Engineer: The target is the transcription regulator PadR N-terminal domain-containing protein, from bacteria.

Target sequence: MEFITRLEEMLLIAIWKLKEEAYGVSINKQVSKLSDKNYTIGSLYFSLDQLYRKGLIDKSHGEPTPERGGRRKIYYSLTPEGEKALEAVRSLHAKLWGGVPDSINWSE

Starting antibody Fv, with heavy (HC) and light (LC) chains each numbered sequentially: VH: EVQLVQSGPELKKPGASVKVSCKASGYTFTYNLINWVRQAPGQGLEWMGWISTNRRKLTYADDFKGRFVFSLDTSVSTAYLQISSLKAEDTAVYYCERYNPFYNWGQGTLVTVSS VL: DIQVTQSPSSLSASVGDRVTITCITSTDVGSLFNWYQQKPGKVPKLLISGANRLQPGVPSRFSGSGSGTDFTLTISSLQPEDVATYYCLQRYGYPFTFGQGTKVEIK

A model of the two together, with the target as the first chain:
């Protein structure tokens, strides 16, 4: 079983949250806000293309808009495989934190 | 308004073929998957499989491998279910369903197979 | 195949009653689990996705709970318009499998 990376997890979650508004710029804003990092659009599209090739997301072209100079947006959605990958990560996190107290004493 | 409009009821004899259509409107058809679900008269729901509208990928449940074929015509935003060599037990309502996030259902197509 | 055992197969209750429908899966499906309502002569309608996410337009008397293998649909106060057959669906493993259904009627 192959786990997705943290960036891939954030991208899939962003797509799920954005519903029908999940396109490159909106996804970038969502991930940048969640991670407190600035990603270039180009690096984001590369990662999204990798997820598409893995079968974890689908993509389609939307209608052109004046704000984008008539260029079509690329919209993304989760596949069943993408949802299953997120569920695997959620399950791993639950196992990792299972039995760990809410107030952890991190003293050496 | 998202709609999945299916073709009308079909009455067929054993051994014939049928092609059910599912025309989508109100969203970008190439955006997601289409599921197919069967319900025999008085029976429960049975998942048949799905087809990706842009990935050219599909999955059939084992019971539907062979005589059941999913296809698409993206130029008219339409998914198809073709059933060959029809048997009496194929009598059912066949639904198309838009996969996540919205789960829109077509109105169903009754296929009746009778001698 | 992941088996889904839905219970009861039918029930009859009075208006205002709390109704509980249970589905048990043969393997852990996480939260990839849905509930559907099918009124007589109508198409199925998604009520709950992800085990507990109520769909828009679904009355708040409906709720879902559970994860892993044990799932419950609850109607807190049964209404006449809730007469239907209810189905659960696991969508973790192929083939996706429905429960056999629960027919809910008013006494």
């Amino acid at each position: 079983m192959e786990f997705i990376t943290r960036l891939e997890e954030m991208l899939l979650i962003a797509i799920w949250k954005l519903k029908e508004e999940a396109y490159g710029v909106s996804i970038n804003k969502q991930v940048s806000k969640l991670s407190d990092k600035n990603y270039t659009i180009g690096s984001l599209y590369f990662s999204l293309d990798q997820l598409y090739r893995k079968g974890l997301i689908d993509k389609s072209h939307g209608e052109p808009t004046p704000e984008r100079g008539g260029r079509r947006k690329i919209y993304y959605s989760l596949t069943p495989e993408g949802e299953k990958a997120l569920e695997a990560v959620r399950s791993l996190h639950a196992k990792l934190w299972g039995g760990v107290p809410d107030s952890i004493n991190w003293s050496e | 308004e998202v709609q999945l409009v299916q073709s009308g009821p079909e009455l067929k004899k054993p051994g014939a073929s049928v092609k059910v259509s599912c025309k989508a409107s109100g969203y970008t058809f190439t955006y997601n998957l289409i599921n197919w679900v069967r319900q025999a008269p008085g029976q429960g729901l049975e998942w048949m499989g799905w087809i990706s509208t842009n990935r050219r990928k599909l999955t059939y449940a084992d019971d539907f491998k062979g005589r059941f074929v999913f296809s698409l015509d993206t130029s008219v935003s339409t998914a198809y279910l073709q059933i060959s060599s029809l048997k009496a037990e194929d009598t059912a309502v066949y639904y198309c369903e838009r996969y996540n996030p919205f789960y829109n259902w077509g109105q169903g197509t009754l296929v009746t197979v009778s001698s | 195949d992941i088996q889904v055992t839905q219970s009861p197969s039918s029930l009859s209750a009075s208006v205002g009653d709390r109704v509980t429908i249970t589905c048990i899966t043969s393997t852990d499906v996480g939260s990839l689990f849905n509930w559907y309502q099918q009124k007589p002569g109508k198409v199925p309608k998604l009520l709950i996705s992800g085990a507990n996410r109520l769909q828009p337009g679904v009355p708040s008397r409906f709720s879902g709970s559970g994860s892993g293998t044990d799932f419950t649909l609850t109607i807190s106060s049964l209404q006449p318009e809730d007469v239907a057959t209810y189905y659960c669906l696991q969508r973790y493993g192929y083939p996706f499998t429905f429960g056999q259904g629960t027919k809910v009627e008013i006494k």

Analyst: All structures and binding outcomes here are computational estimates, and none has been measured.

Engineer: The first mutant pairs HC Y99T with LC Y92F. HC Tyr99 packs against target Pro80 and Glu83 and hydrogen-bonds to the latter, while LC Tyr92 rests on target Lys84, bonding to it through its backbone. What happens?

Analyst: Predicted binding is weaker. LC Phe92 preserves both interactions, but HC Thr99 makes no lasting contact. The shortened HC side chain is the likelier cause, though the mutations are not separated.

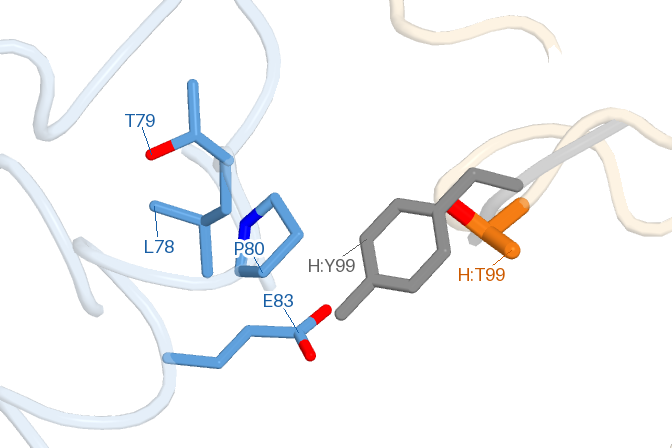
HC Y99T near target Pro80 and Glu83, with the old side chain gray, the new one orange and target residues blue. In every panel, a dashed line is a polar contact in that particular model; the text follows the consensus of the predictions, so the two can differ.

Engineer: What about HC N54S with LC R53L? HC Asn54 hydrogen-bonds to the backbone of target Lys59, and LC Arg53 lies against target Trp16.

Analyst: The pair is predicted to boost binding and becomes the reference. HC Ser54 bonds to target Asp58 instead, and HC Arg55 gains a bond to the backbone of target Ile57. LC Leu53 still meets the tryptophan, whose ring may suit a nonpolar partner. Either mutation could be responsible.

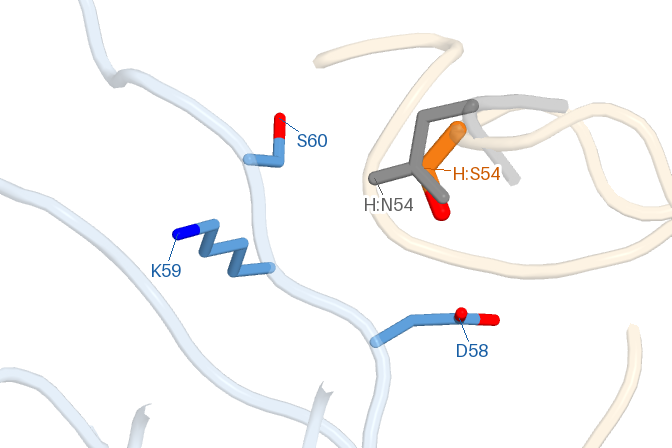
HC N54S beside target Asp58, Lys59 and Ser60.

Engineer: Take HC S52D with LC Y94A. HC Ser52 grazes target Asp58, and LC Tyr94 both packs against and hydrogen-bonds to target Glu81.

Analyst: The predicted effect is negative. HC Asp52 brings a like charge close to target Asp58, and LC Ala94 loses hold of the glutamate. Repulsion and lost contact may both contribute.

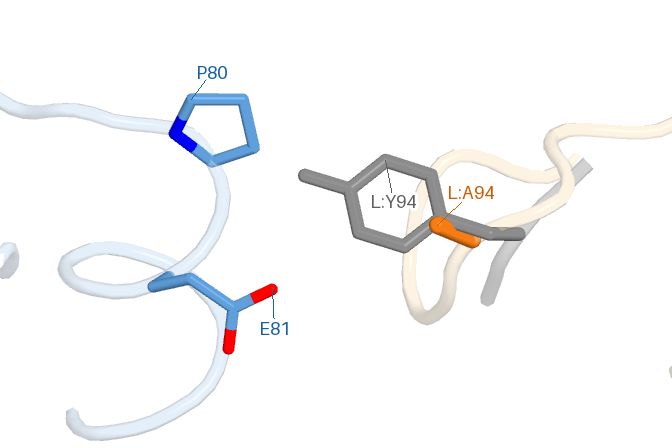
LC Y94A near target Pro80 and Glu81.

Engineer: And LC L53I with LC Y92L, where the old residues touch target Trp16 and Lys84, respectively?

Analyst: Predicted binding is about the same, so the reference stays. LC Ile53 keeps the tryptophan contact, while LC Leu92 meets target Lys84 and Glu87. Both sites seem to accept these aliphatic substitutes.

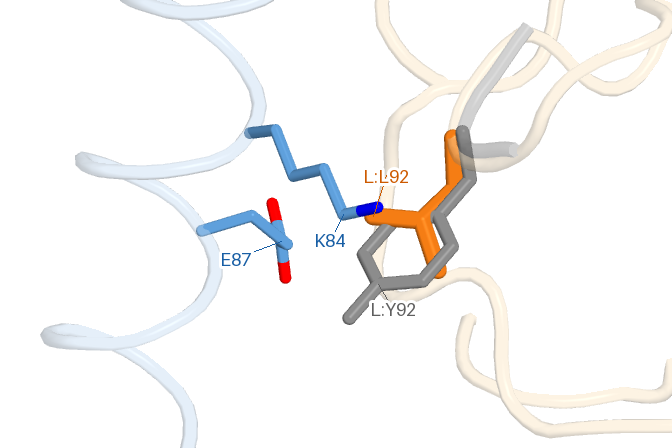
LC Y92L beside target Lys84 and Glu87.

Engineer: HC Asn100 hydrogen-bonds to target Glu83, and LC Tyr92 leans on target Lys84. How do HC N100R and LC Y92D fare?

Analyst: This mutant is predicted to bind more weakly. Yet HC Arg100 forms a salt bridge with target Glu83 and reaches target Trp16, while LC Asp92 forms one with the lysine. The contacts don't explain the loss, though stripping water from charged groups can cost more than pairing them returns.

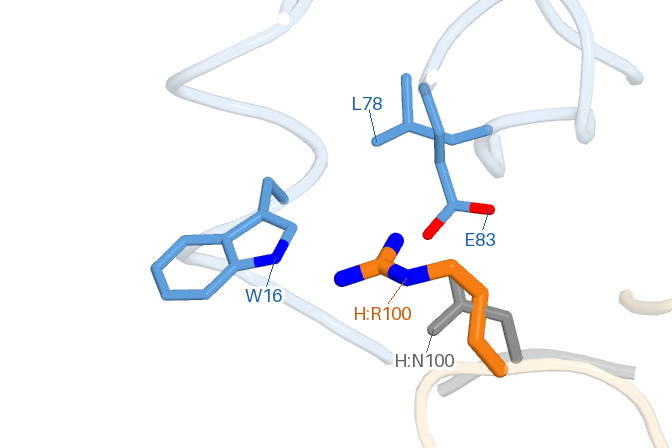
HC N100R among target Trp16, Leu78 and Glu83.

Engineer: Consider LC L53S with LC Y94V, at the residues contacting target Trp16 and Glu81, respectively.

Analyst: It is inferior by the score. Neither replacement keeps a steady contact. Serine offers the tryptophan little nonpolar surface, and valine, like alanine before it, lacks the reach and hydroxyl to engage the glutamate. Both losses probably matter.

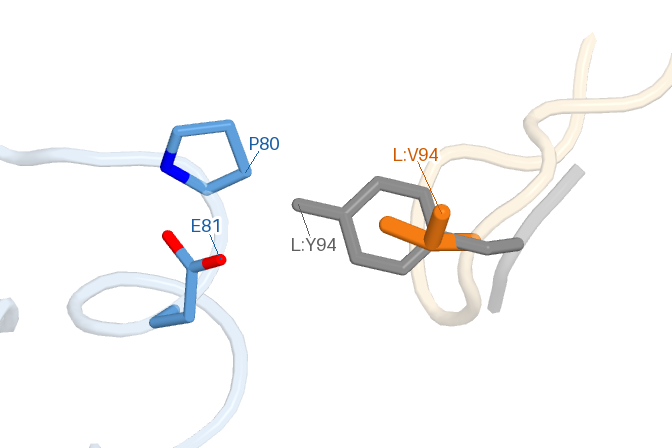
LC Y94V near target Pro80 and Glu81.

Engineer: LC Ser31 hydrogen-bonds to target Glu87 and Arg90, and LC Leu32 nestles against target Glu83 and Glu87. What do LC S31D and L32W do?

Analyst: Predicted binding is far weaker, and the complex cannot be placed with confidence. Any explanation is therefore tentative: aspartate might repel target Glu87, and tryptophan might crowd the helix.

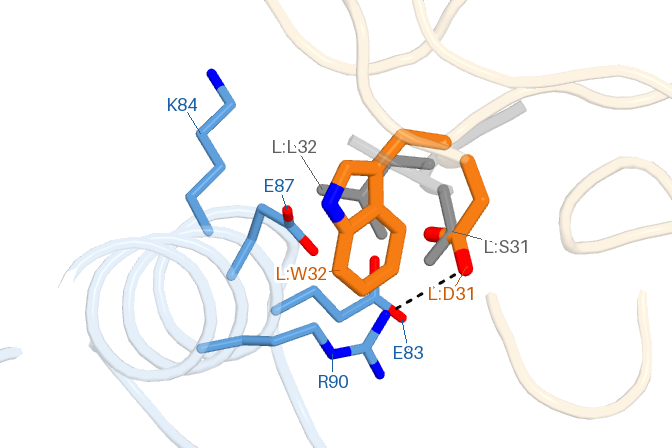
LC S31D and L32W with target Glu83, Lys84, Glu87 and Arg90.

Engineer: Now HC Y31L with HC W50Y. HC Tyr31 bonds to the backbones of target Lys19 and Tyr76 and touches target Glu20, Ser60, Tyr75 and Ser77. HC Trp50 sits against target Pro80.

Analyst: Predicted binding is stronger, making this the new reference. HC Leu31 gives up those side-chain hydrogen bonds but packs across target Lys59, Ser60, Tyr75, Tyr76 and Ser77, retaining a backbone bond to Ser77. HC Tyr50 only brushes the target. Leucine's fit against the strands is a plausible reason, although it is not isolated.

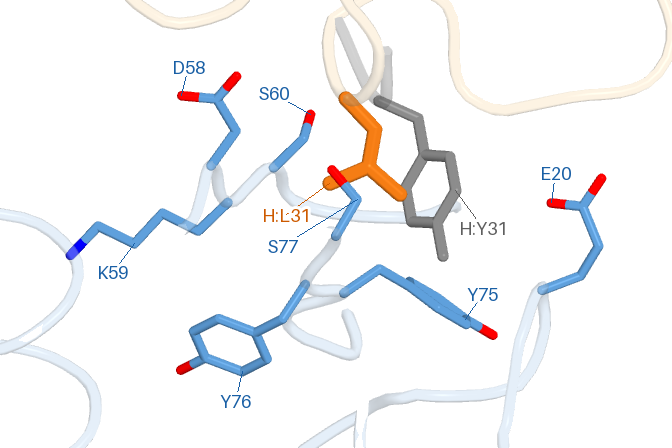
HC Y31L among target Glu20, Lys59, Ser60, Tyr75, Tyr76 and Ser77.

Engineer: Suppose we make HC L31F and HC S54N. HC Leu31 covers that strand patch, and HC Ser54 now touches target Asp58 and bonds to the backbone of target Lys59.

Analyst: That is predicted to diminish binding. HC Asn54 bonds to target Tyr52 and Asp58, but HC Phe31 has no stable contact, and HC Arg55 loses its bond to target Ile57. The rigid ring may fit poorly where leucine sits.

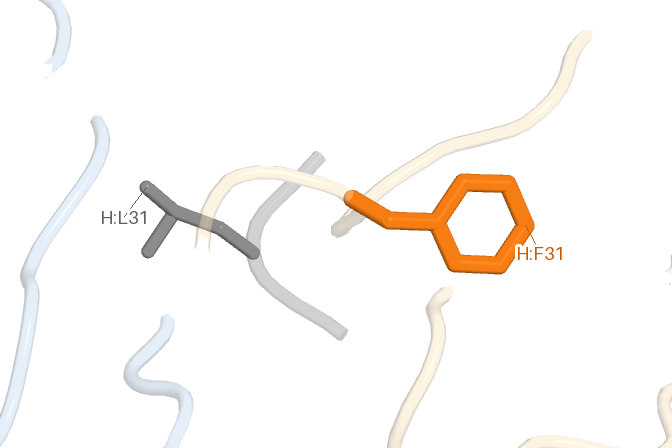
HC L31F, with the old binder overlaid on the new pose and no target residue near enough to draw.

Engineer: How about HC L31Y with HC N100G? The leucine packs on the strands, and HC Asn100 here bonds to the backbone of target Leu78.

Analyst: The score puts it below the reference. HC Tyr31 bonds to the backbones of target Lys19 and Glu20 but stops packing against target Lys59, Ser60 and Tyr76. HC Gly100 makes no steady contact. Either loss could account for it.

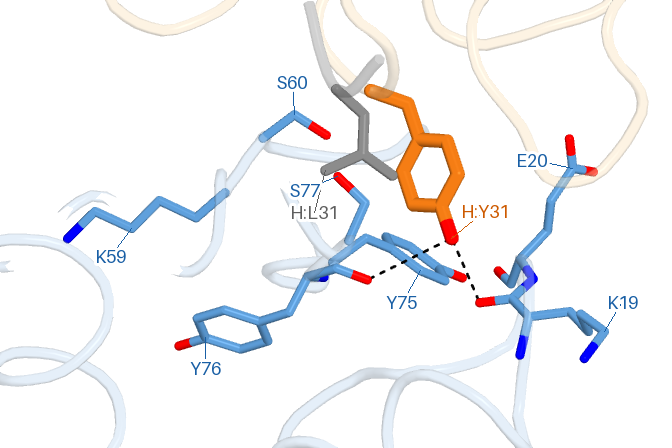
HC L31Y with target Lys19, Glu20, Lys59, Ser60 and Tyr75 to Ser77.

Engineer: And HC L31F with LC Y92S, replacing the leucine on the strands and the tyrosine on target Lys84?

Analyst: Binding is predicted to weaken. HC Phe31 merely skims target Ser60, and LC Ser92 keeps only the backbone bond to the lysine. HC Arg55 also loses its salt bridge to target Asp58 and its bond to target Ile57. Both phenylalanine mutants thus disturb this region, suggesting a poor fit.

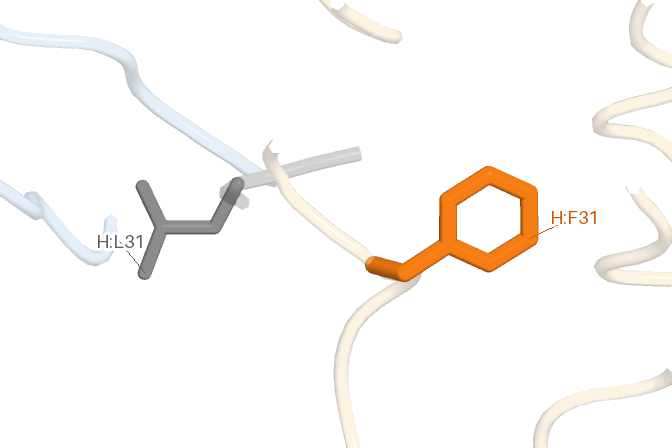
HC L31F, showing the old binder superimposed on the new pose, with no target residue in drawing range.

Engineer: HC Tyr50 lightly touches target Pro80 and Glu81, and HC Phe102 packs against target Glu20. What comes of HC Y50S and F102M?

Analyst: Predicted binding is essentially unchanged, and the reference stands. Neither new residue holds a contact, so these rings appear to contribute little. That also hints that HC Leu31 mattered more than HC Tyr50 when they arrived together.

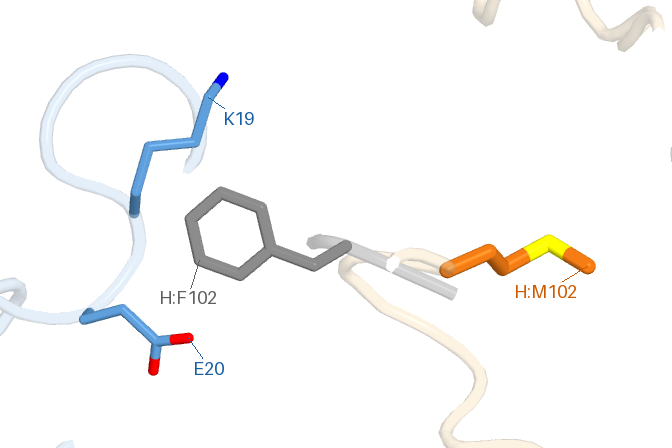
HC F102M near target Lys19 and Glu20.

Engineer: What if HC L31Y goes with LC Y92D, again changing the residues on the strand patch and target Lys84?

Analyst: The effect on predicted binding is negative. HC Tyr31 bonds to the backbones of target Lys19 and Tyr76 but leaves target Lys59 and Ser60, and HC Thr30 loses its bond to that serine. LC Asp92 keeps only a backbone bond, with no salt bridge this time. Reduced packing at both sites is a likely cause.

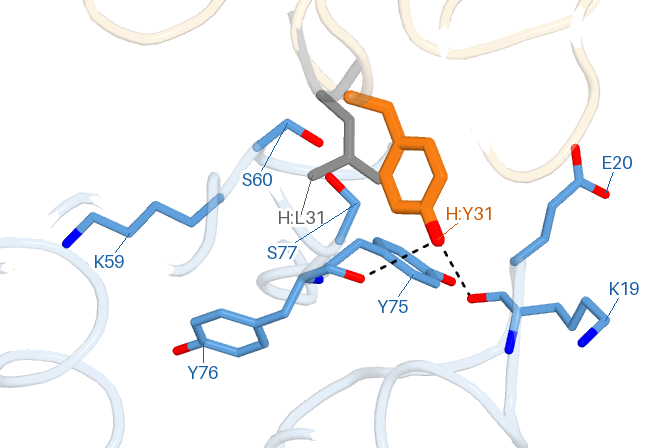
HC L31Y shown against target Lys19, Glu20, Lys59, Ser60 and Tyr75 to Ser77.

Engineer: HC Thr30 hydrogen-bonds to target Ser60, and LC Arg91 forms a salt bridge with target Glu83. How do HC T30W and LC R91N compare?

Analyst: They are inferior by the score. Both replacements only graze those partners, and HC Leu31 loses its packing on target Tyr75 and its bond to target Ser77. Tryptophan may displace the loop, while asparagine cannot supply the positive charge.

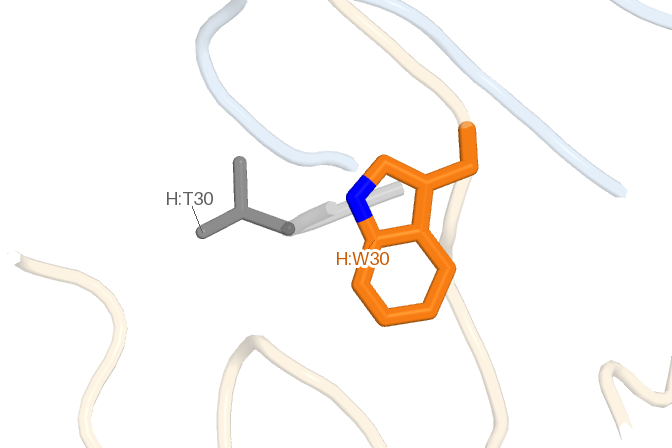
HC T30W, with the old binder laid over the new pose and no target residue close enough to show.

Engineer: Then there is HC T28D with HC R56G. HC Thr28 is in slight contact with target Ser60 and His61, and HC Arg56 has no consistent partner.

Analyst: This mutant is predicted to bind more tightly and takes over as the reference. HC Asp28 just brushes target Ser60, and HC Gly56 makes no steady contact. However, HC Thr30 switches from that serine to target His61, packing against it and bonding to its backbone, and the HC Ser54 backbone bonds to the histidine too. The benefit may be indirect, from how the loops settle.

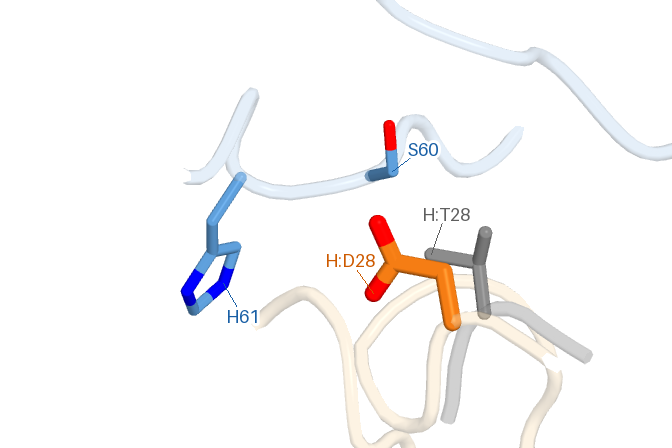
HC T28D near target Ser60 and His61.

Engineer: On that reference, what do HC L31Y and HC N100R give? The leucine still spans the strands, while HC Asn100 only skims target Glu20.

Analyst: Predicted binding is much weaker. HC Arg100 engages target Trp16 and forms a salt bridge with target Glu83, but HC Tyr31 turns toward target Lys19 and Glu20, keeping only target Ser77 from leucine's patch. The HC Thr30 and Ser54 contacts with target His61 vanish. Together the larger residues may pull the binder off the strands.

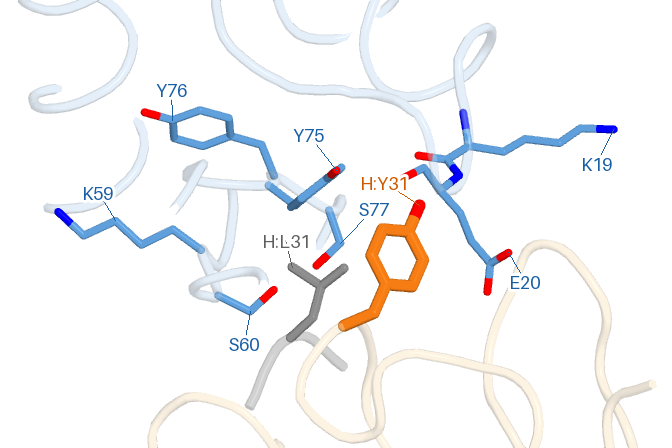
HC L31Y amid target Lys19, Glu20, Lys59, Ser60 and Tyr75 to Ser77.

Engineer: And HC D28T with HC L31Y? The aspartate grazes target Ser60, and the leucine packs on the strands.

Analyst: The combination is predicted to diminish binding. HC Thr28 makes only marginal contact, and HC Tyr31 again bonds to the backbones of target Lys19 and Tyr76 while leaving target Lys59 and Ser60. HC Thr30 lets go of target His61. Every return to tyrosine has accompanied a predicted loss, which points toward leucine, though a second mutation is always present.

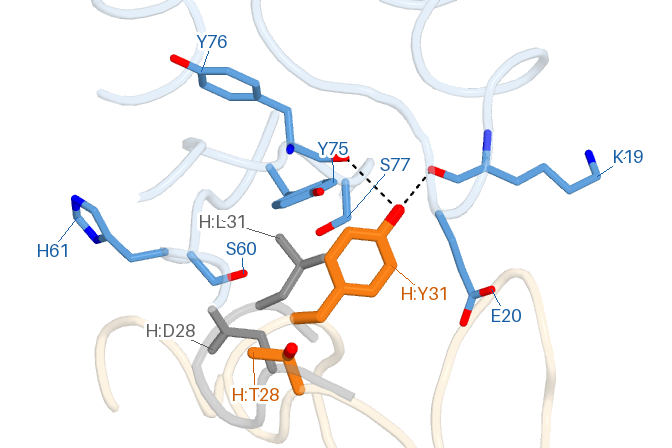
HC L31Y and D28T with target Lys19, Glu20, Ser60, His61 and Tyr75 to Ser77.

Engineer: Which design comes out best overall?

Analyst: The one carrying HC T28D, Y31L, W50Y, N54S and R56G, plus LC R53L. It is far superior to the start by the score, and its modelled interface is confident.

Final sequence: VH: EVQLVQSGPELKKPGASVKVSCKASGYDFTLNLINWVRQAPGQGLEWMGYISTSRGKLTYADDFKGRFVFSLDTSVSTAYLQISSLKAEDTAVYYCERYNPFYNWGQGTLVTVSS VL: DIQVTQSPSSLSASVGDRVTITCITSTDVGSLFNWYQQKPGKVPKLLISGANLLQPGVPSRFSGSGSGTDFTLTISSLQPEDVATYYCLQRYGYPFTFGQGTKVEIK

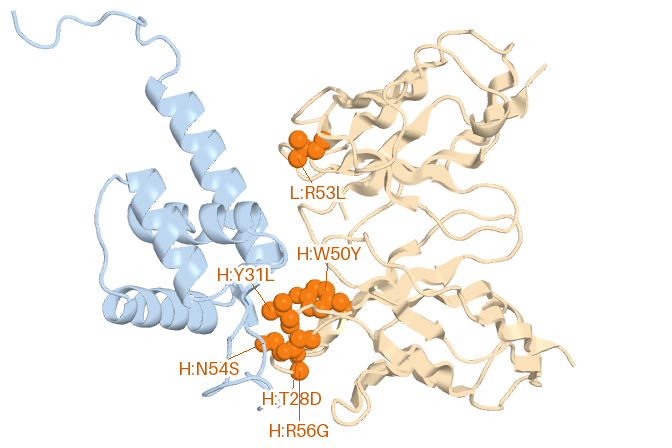
The whole final complex, with the target pale blue, the binder pale orange and side chains that differ from the start as orange spheres.

Engineer: So what does this target want from a binder?

Analyst: On the strands, the predictions favor leucine at HC 31 against target Lys59, Ser60 and Tyr75 to Ser77. Around it, they favor small polar residues: HC Thr30, Ser52 and Ser54 engaging target Asp58, Lys59 and His61.

On the helix, they favor HC Tyr99 at target Pro80 and Glu83, LC Tyr94 at target Glu81, and LC Ser31 and Leu32 at target Glu87. Tyrosine or leucine at LC 92 suits target Lys84, and leucine or isoleucine at LC 53 suits target Trp16. The modelled salt bridges link HC Arg55, Lys57 and Arg98 and LC Arg91 to target Asp58, Glu81, Glu20 and Glu83, respectively.

Since mutations come in pairs, individual blame is inferred, but the predictions disfavor aromatic rings at HC 30 and 31, tryptophan at LC 32, arginine at HC 100, aspartate beside target acids, and small replacements for the tyrosines at HC 99, LC 92 and LC 94. Here they tend to favor preserved packing over added salt bridges.